# A minibinder against a Pleomorphomonadaceae blue-light sensor

The target was a BLUF protein (sensors of blue light using FAD) from Pleomorphomonadaceae, or possibly one domain of it.

Target sequence: MYLTRFTFYSENAVKNSNISSADHIKNILVTCSRNTLASGLSGALIFNDRHFVQVMEGERSMLTRSVLNIIKDERSRDVVLVKAAPISVRRFPGWTVGYAGHTEKLDAIYLKHGVTAGLDPTRMSATSIEDLIADMMTVKSPFILRNKGGSPHPAPPQPASTEPQEVIHIKANVPPPKQPTLASVVGWGS

Starting binder: SEELEEALKTNPKLREVKKFLDEIPDARVIFNKAGNPDATDEEVRAEVAEQQEEGLLAFAAEQ

This is the structural model for those sequences.
């Protein structure tokens, strides 16, 4: 099975809820922990009041399952898959969860990647998104939370071969099952 | 640490950020344990505390 990276973003719909910023972050951290332990996924989730921006790495079937759960989640809308590609080594081991606010260091990163009004994935290529996230992972901030990121469970050993990319028959209008939110964020202020 | 304690005395925004981080320590322990499952709970708690101090000091330096 191929080690793969998905790069995607979605609209942050959580600001219409009344849960606290602390509860939002707790939910994100627990979800990322579950993805690491149960599915061997690693990556980064960076967000502001308008968008969730994610890279995820791991086994293709587990990545697909995770994205399908995100698509069904009412708190994350209009998911856009920007890129799905095989990789030979993880670039984003462990998990990083970060609020993309406006600080001197973060604004410089946004400018470096051509997004002068802050994080806006709708104006970015997959490469720019991935490079921006990598830069944010180097910033020391109380709003950027990283686990050790040593060695998440490696992808199950499988021959390095091309599996057919099957178009999954997903029936339109299937009612979504109840599902845990994967992203729910209120900004940390200024 | 003594550096952080001094910064907290004089920086109201830093105190607000610390108050927020003090609300999420259990979730951070779960998160850090998932990234280092061989670590003991005590080692993970120490890692969380170290990360929090580093983040707060970095925030204070930007103020």
């Amino acid at each position: 099975m191929y080690l793969t990276r998905f790069t995607f973003y979605s609209e942050n719909a959580v600001k219409n809820s009344n849960i606290s910023s602390a509860d939002h972050i707790k939910n994100i951290l627990v979800t990322c922990s579950r993805n690491t332990l149960a599915s061997g996924l690693s990556g980064a989730l960076i967000f502001n009041d308008r968008h969730f921006v994610q890279v995820m790495e791991g086994e293709r079937s587990m990545l697909t399952r995770s994205v399908l759960n995100i698509i069904k989640d009412e708190r994350s809308r209009d998911v856009v898959l920007v890129k799905a590609a095989p990789i030979s080594v993880r670039r984003f081991p462990g998990w990083t969860v970060g609020y993309a606010g406006h600080t001197e260091k973060l604004d410089a990163i946004y400018l470096k990647h051509g997004v002068t009004a802050g994080l806006d994935p709708t104006r970015m290529s997959a490469t720019s998104i991935e490079d921006l996230i990598a830069d944010m992972m180097t910033v020391k901030s109380p709003f950027i939370l990283r686990n050790k990121g040593g060695s998440p469970h490696p992808a199950p050993p499988q021959p390095a071969s091309t599996e057919p990319q099957e178009v999954i028959h997903i029936k339109a209008n299937v009612p979504p099952p109840k599902q845990p939110t994967l992203a729910s964020v209120v900004g940390w202020g200024s | 640490s003594e550096e952080l304690e001094e910064a907290l005395k004089t920086n109201p925004k830093l105190r607000e950020v610390k108050k927020f981080l003090d609300e999420i320590p259990d979730a951070r322990v779960i998160f850090n344990k998932a990234g280092n499952p061989d670590a003991t709970d005590e080692e993970v708690r120490a890692e969380v505390a170290e990360q929090q101090e580093e983040g707060l000091l970095a925030f204070a330096a930007e103020q």

All structures and binding effects described here were computed, not measured.

## Helix 2 against the target's Pro142 and Trp95

The first mutant, L21I with F31Q, was predicted to bind far worse than the starting design, the initial reference. In binder helix 2, Ile21 still met the target's Pro142. Phe31, however, had nestled among target residues Leu29, Cys32, Trp95, Val97 and Leu145 through Asn147. Glutamine traded most of that packing for hydrogen bonds to the target backbone, probably a poor exchange in a hydrophobic pocket, and the pose shifted.

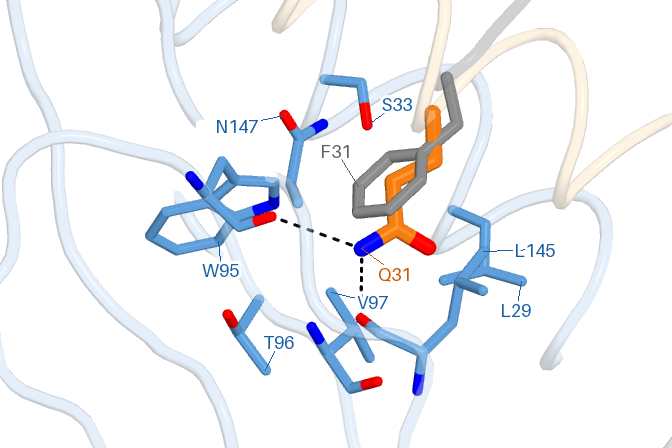
F31Q near the target's Leu29, Trp95 and Leu145, with the old side chain gray, the new orange and target residues blue. Here and below, any dashes link polar atoms that lie close in one sampled model; some don't hold up in repeat predictions, and the text doesn't count them.

For L21K with Q51E, the predicted outcome was a large loss of affinity. Lys21 kept touching the target's Pro142 and hydrogen-bonded to its backbone, but placed a charge against a nonpolar ring. In helix 3, Glu51 lost the glutamine's hydrogen bond to the target's Arg146 backbone, perhaps because a carboxylate cannot donate one.

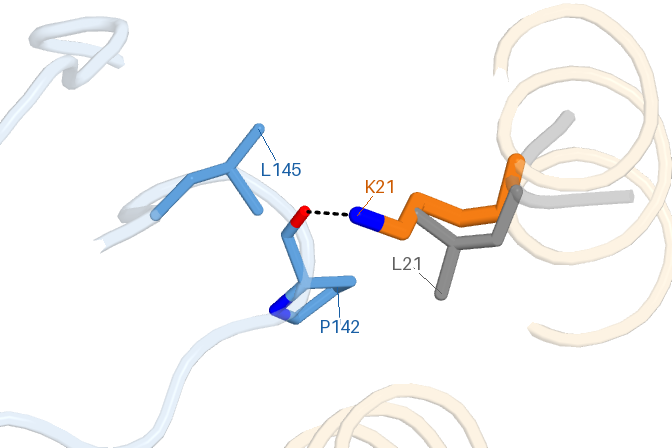
L21K beside the target's Pro142 and Leu145.

The L21F and F31I mutant was expected to bind much more weakly than the reference. It could not be placed reliably on the target, so its contacts offered no explanation, although both replacements were hydrophobic.

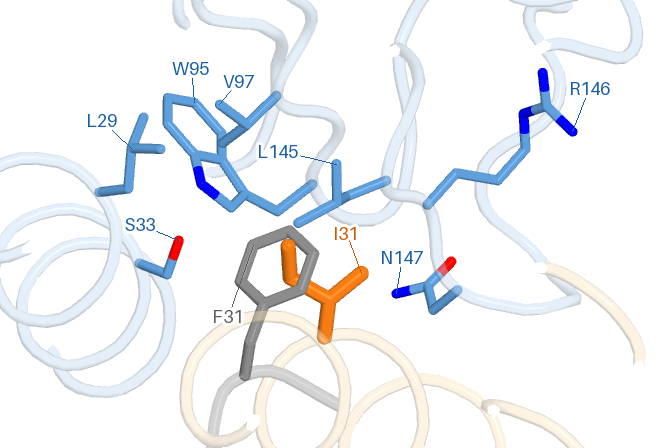
F31I with the target's Leu29, Trp95 and Val97.

## Along the target's Ala22, Lys26 and Leu29

A7L with R28Q made predicted binding stronger, and this mutant became the reference. Position 7, in helix 1, made no lasting target contact with either side chain, and Gln28 only grazed the target's Leu29 and Leu145, as arginine had. The binder's Phe31 gained a backbone hydrogen bond to the target's Ser33, but the contacts did not clearly explain the improvement.

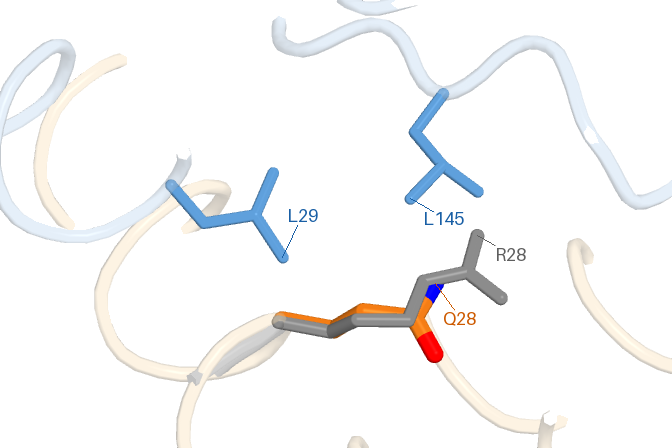
R28Q beside the target's Leu29 and Leu145.

Given V17E and A27E, the model expected greatly diminished binding. The binder's Val17 had rested on the target's Pro142 and Phe143; glutamate kept only Phe143. Glu27 lay against the target's Lys26 and Leu29, like alanine, without forming a salt bridge. Both charges probably paid a price for shedding water.

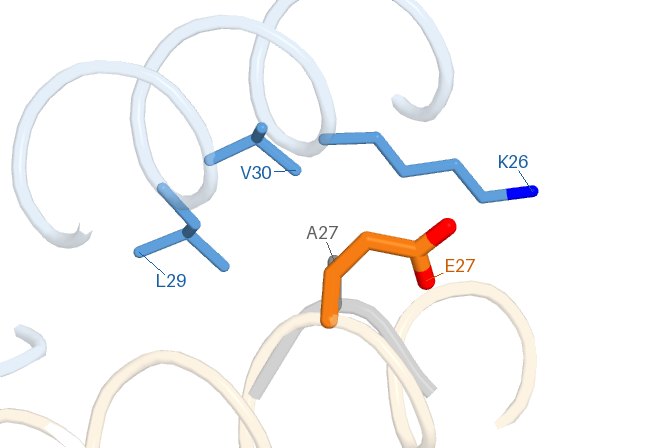
A27E with the target's Lys26, Leu29 and Val30.

With E23Y, A27G and E62L, the modelled binder held the target far less firmly. Tyr23 reached the target's Gln179 but lost a backbone hydrogen bond to Lys26, while Leu62 in helix 3 settled on the target's Thr103. Gly27 nearly lost touch with the target's Lys26 and Leu29, and may also have loosened helix 2.

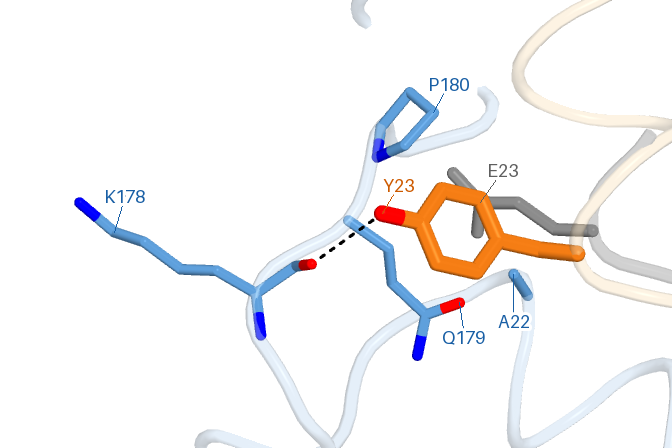
E23Y near the target's Ala22 and Gln179.

The F20W and Q28M mutant was predicted to bind worse. Trp20 covered the target's Ala22 and Ile25 as phenylalanine had, and Met28 sat more closely against the target's Leu29 and Leu145. These contacts left the decline unexplained.

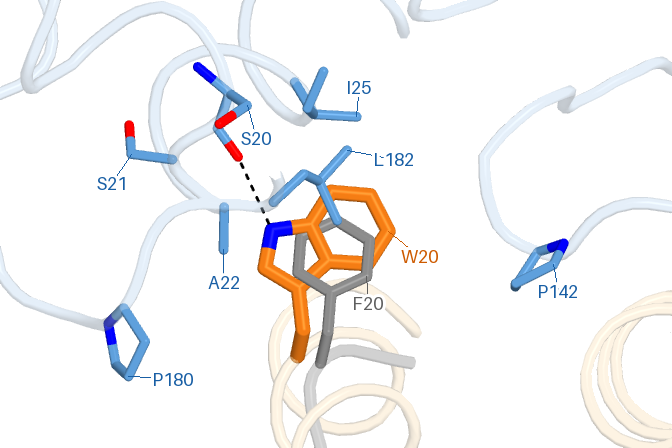
F20W beside the target's Ala22, Ile25 and Pro142.

## The paired faces of helices 2 and 3

For F31L, Q51N and E62Q, a steep fall in affinity was predicted, and no dependable pose emerged. The binder's Gln51 and Glu62 had only brushed the target in the reference, so suspicion fell on losing the Phe31 ring, whose flat surface leucine cannot reproduce.

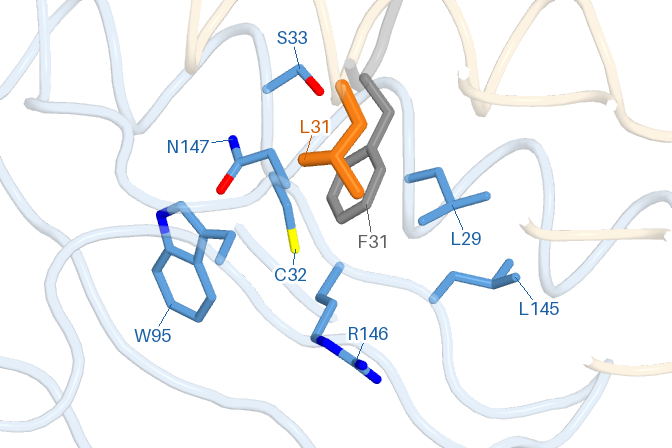
F31L with the target's Leu29, Cys32 and Trp95.

The I24S and L56A mutant was expected to bind far more weakly than the reference. Ser24 still touched the target's Lys26, but Ala56 lost leucine's light contact with the target's Pro142. The binder's Glu23 and Phe31 also left the target's Ala22 and Cys32, respectively. Trimming two hydrophobic side chains may have weakened support for the binding face.

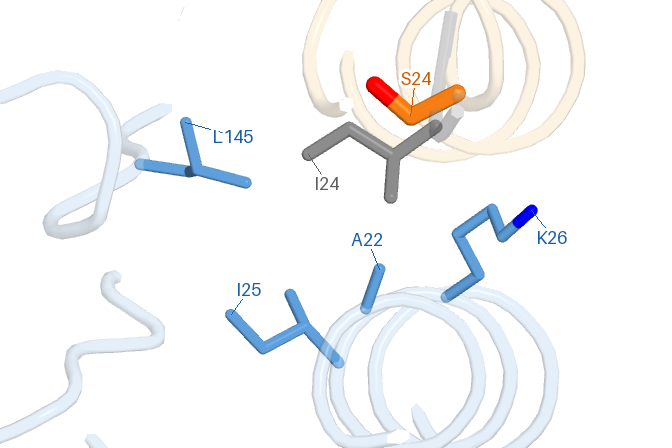
I24S near the target's Ala22, Ile25 and Lys26.

E16R, F31E and F59L together made predicted binding much weaker, leaving the pose uncertain. The binder's Glu16 had made no lasting target contact, whereas Phe59 in helix 3 had covered the target's Pro142 and Phe143. Losing that ring, or bringing a charge to the Phe31 pocket, could explain the result.

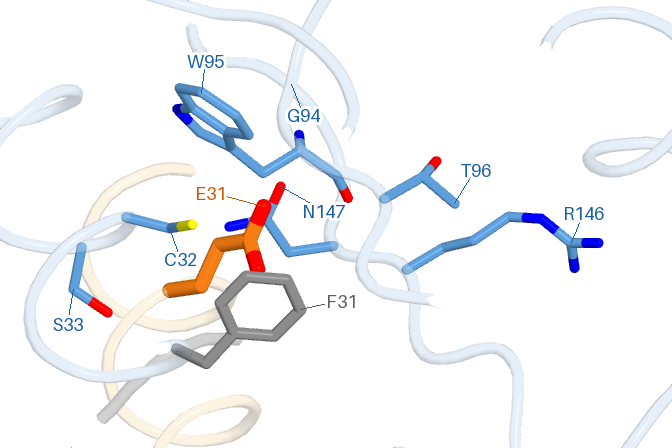
F31E, laid onto the earlier design's pose, near the target's Cys32, Trp95 and Asn147.

Given I24D, L56Y and E62D, the model expected sharply diminished binding. Asp24 scarcely reached the target's Lys26 despite their opposite charges, and Tyr56 found no stable partner on the target. Asp62 hydrogen-bonded to the target's Thr103 but approached its Glu104, a likely source of repulsion.

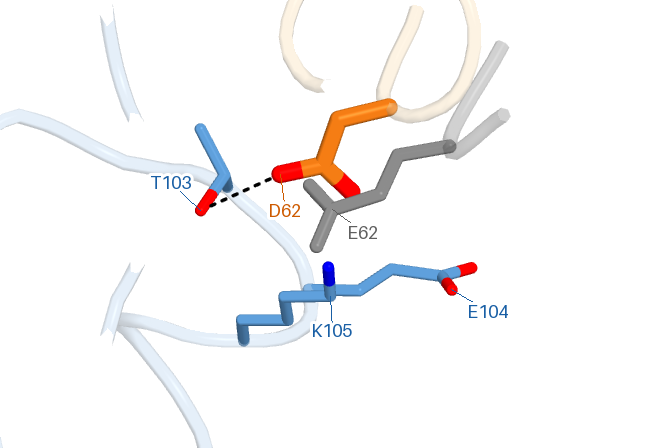
E62D beside the target's Thr103, Glu104 and Lys105.

With I24D and G35Q, the binder was predicted to hold the target far less firmly, and its placement was unreliable. Gly35 had skirted the target's loop from Asn147 to Gly150. Glutamine might have crowded it, while aspartate again removed the nonpolar surface of the binder's Ile24.

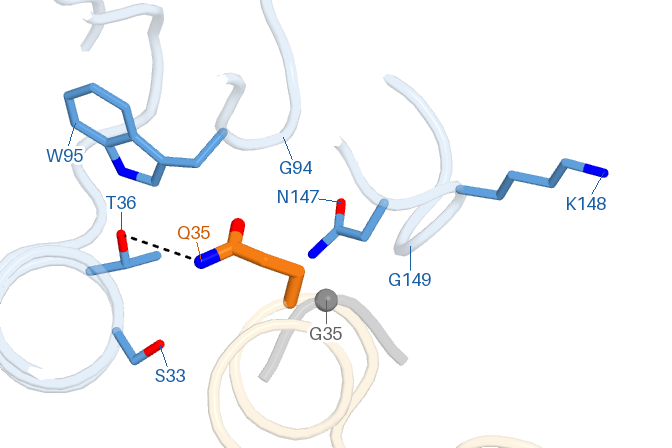
G35Q near the target's Asn147, Lys148 and Gly149.

For the F31H, Q51M and F59Y mutant, the computed binding was far worse, again without a trustworthy pose. The binder's positions 31 and 59 stayed aromatic but became more polar, which may have suited their hydrophobic partners poorly. The effect of Met51 could not be separated.

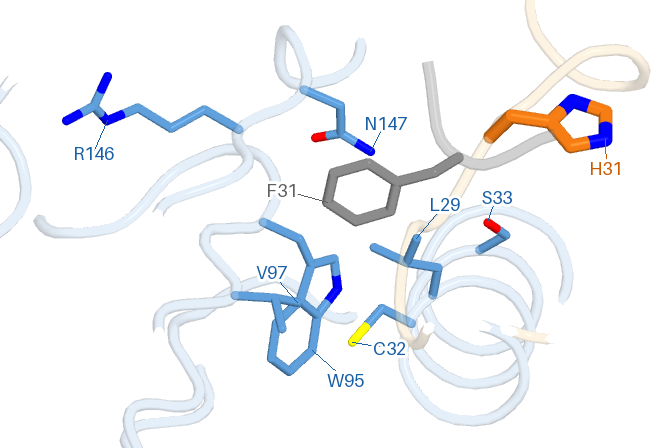
F31H, laid onto the earlier design's pose, near the target's Leu29, Trp95 and Val97.

For I30N with F31W, the prediction was a large loss of affinity. Position 30 only skimmed the target before and after. Trp31 kept the phenylalanine's packing partners and extended to the target's Thr96, but the backbone hydrogen bond to Ser33 disappeared, and the binder's Ala34 left the target's Leu37. The larger ring may have displaced this end of helix 2.

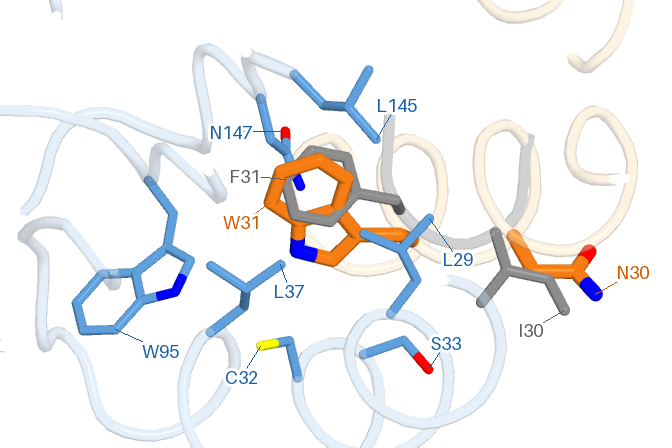
F31W and I30N with the target's Ser33, Leu37 and Trp95.

## The rim and center of the interface

The V17T, P25W and A34S mutant was expected to bind more strongly and became the reference, retaining A7L and R28Q. Thr17, shaped like valine, preserved contact with the target's Pro142 and Phe143, and Ser34 stayed against its Ser33 and Leu37. Trp25 had no steady target partner, but removing proline may have regularized helix 2, where Ile24 now reached the target's Ile25. No single mutation could be credited.

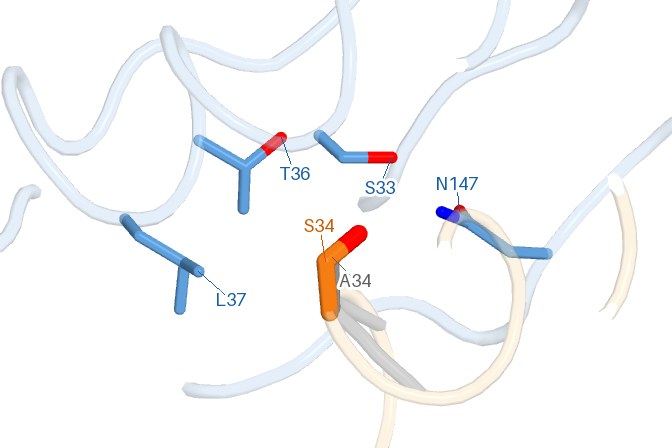
A34S beside the target's Ser33, Thr36 and Leu37.

G35Q with G55Y made predicted binding weaker. Both glycines had lain at the fringe of contact. Gln35 now pressed on the target's Gly94 and Asn147, and Tyr55 on its Ser141, Pro142 and Leu145. However, the salt bridge from the binder's Glu47 to the target's Lys148 was lost, possibly outweighing the added packing.

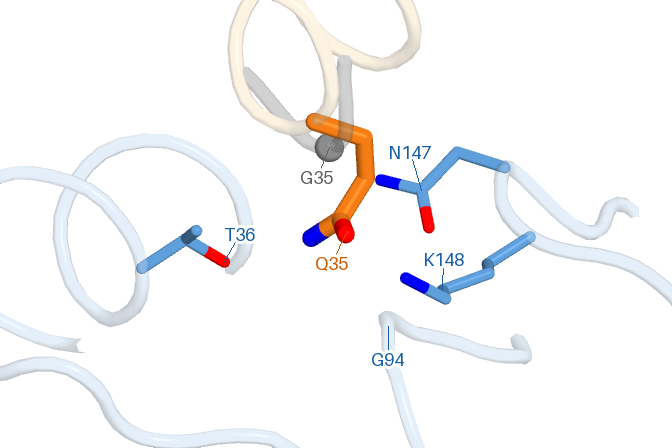
G35Q with the target's Gly94, Asn147 and Lys148.

Given I24Y, I30K and Q51H, the model expected much poorer binding. Tyr24 left the target's Ala22 and stretched to Leu145 and the Pro142 backbone, while the binder's Thr17 lost Pro142, suggesting crowding. His51 bonded to the target's backbone at Ile144 instead of Arg146, and Lys30 remained marginal.

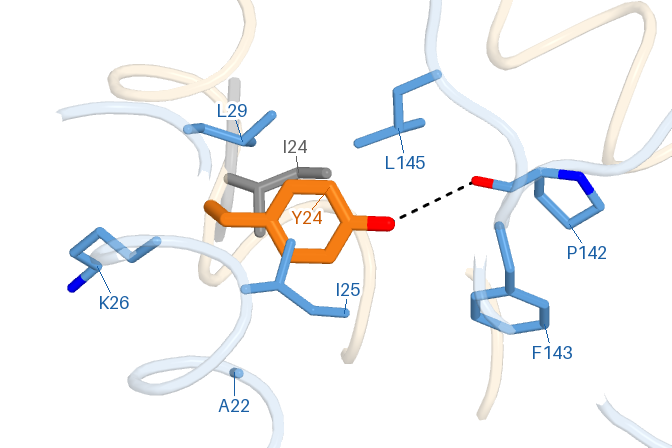
I24Y among the target's Ile25, Lys26, Pro142 and Leu145.

With I24L, F31K and E47Q, the modelled binder held the target much less firmly. Leu24 kept the isoleucine's partners. Lys31 hydrogen-bonded to the target's Trp95, Arg146 and Asn147 but retained packing only with Leu29, probably leaving the pocket poorly filled. Gln47 gave up the salt bridge to the target's Lys148, although the binder's Glu50 took it over and Glu54 paired with the target's Arg146.

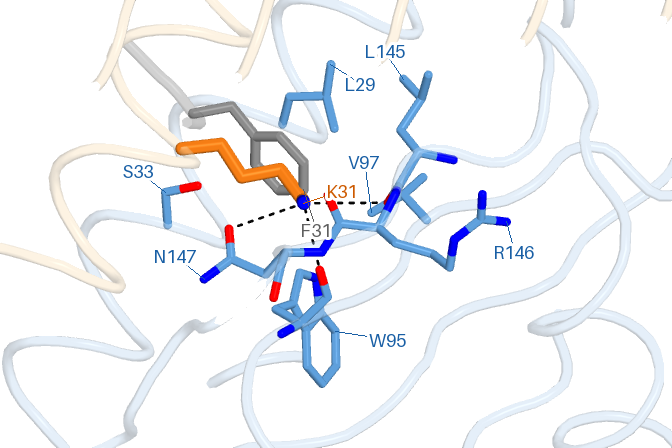
F31K with the target's Leu29, Trp95, Arg146 and Asn147.

## What this target wants

The best design carried A7L, V17T, P25W, R28Q and A34S. It was predicted to bind far better than the starting design, with a confidently modelled interface.

Final binder: SEELEELLKTNPKLRETKKFLDEIWDAQVIFNKSGNPDATDEEVRAEVAEQQEEGLLAFAAEQ

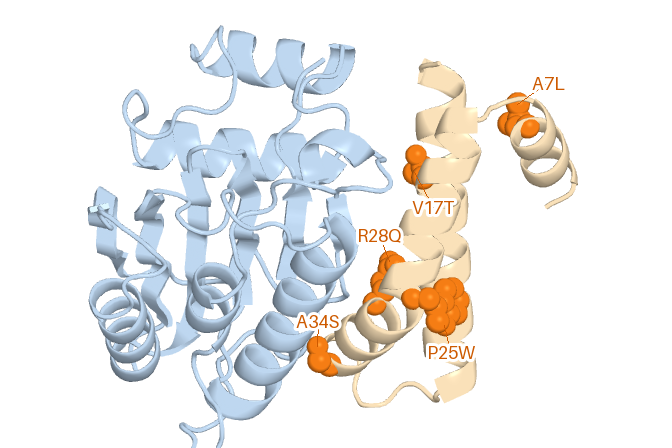
The final complex, with the target pale blue, the binder pale orange and side chains that differ from the start as orange spheres.

The predictions favored phenylalanine at binder position 31, in the pocket around the target's Leu29, Trp95, Val97 and Leu145. Every replacement belonged to a mutant predicted to bind far worse, though none was tested alone. Against the target's Pro142 and Phe143, they favored uncharged side chains: threonine or valine at 17, Leu21 and Phe59. Along the target helix from Ala22 to Leu37, they favored the binder's Phe20, Ile24, Ala27 and a small residue at 34.

The preferred polar links ran from the binder's Glu47 to the target's Lys148, and from its Gln51 to the target's Arg146 backbone. The predictions argued against charges on the nonpolar face, trading pocket packing for hydrogen bonds, and enlarging the binder's Gly35 and Gly55 together. Both improvements came from mutants that left the central contacts largely intact.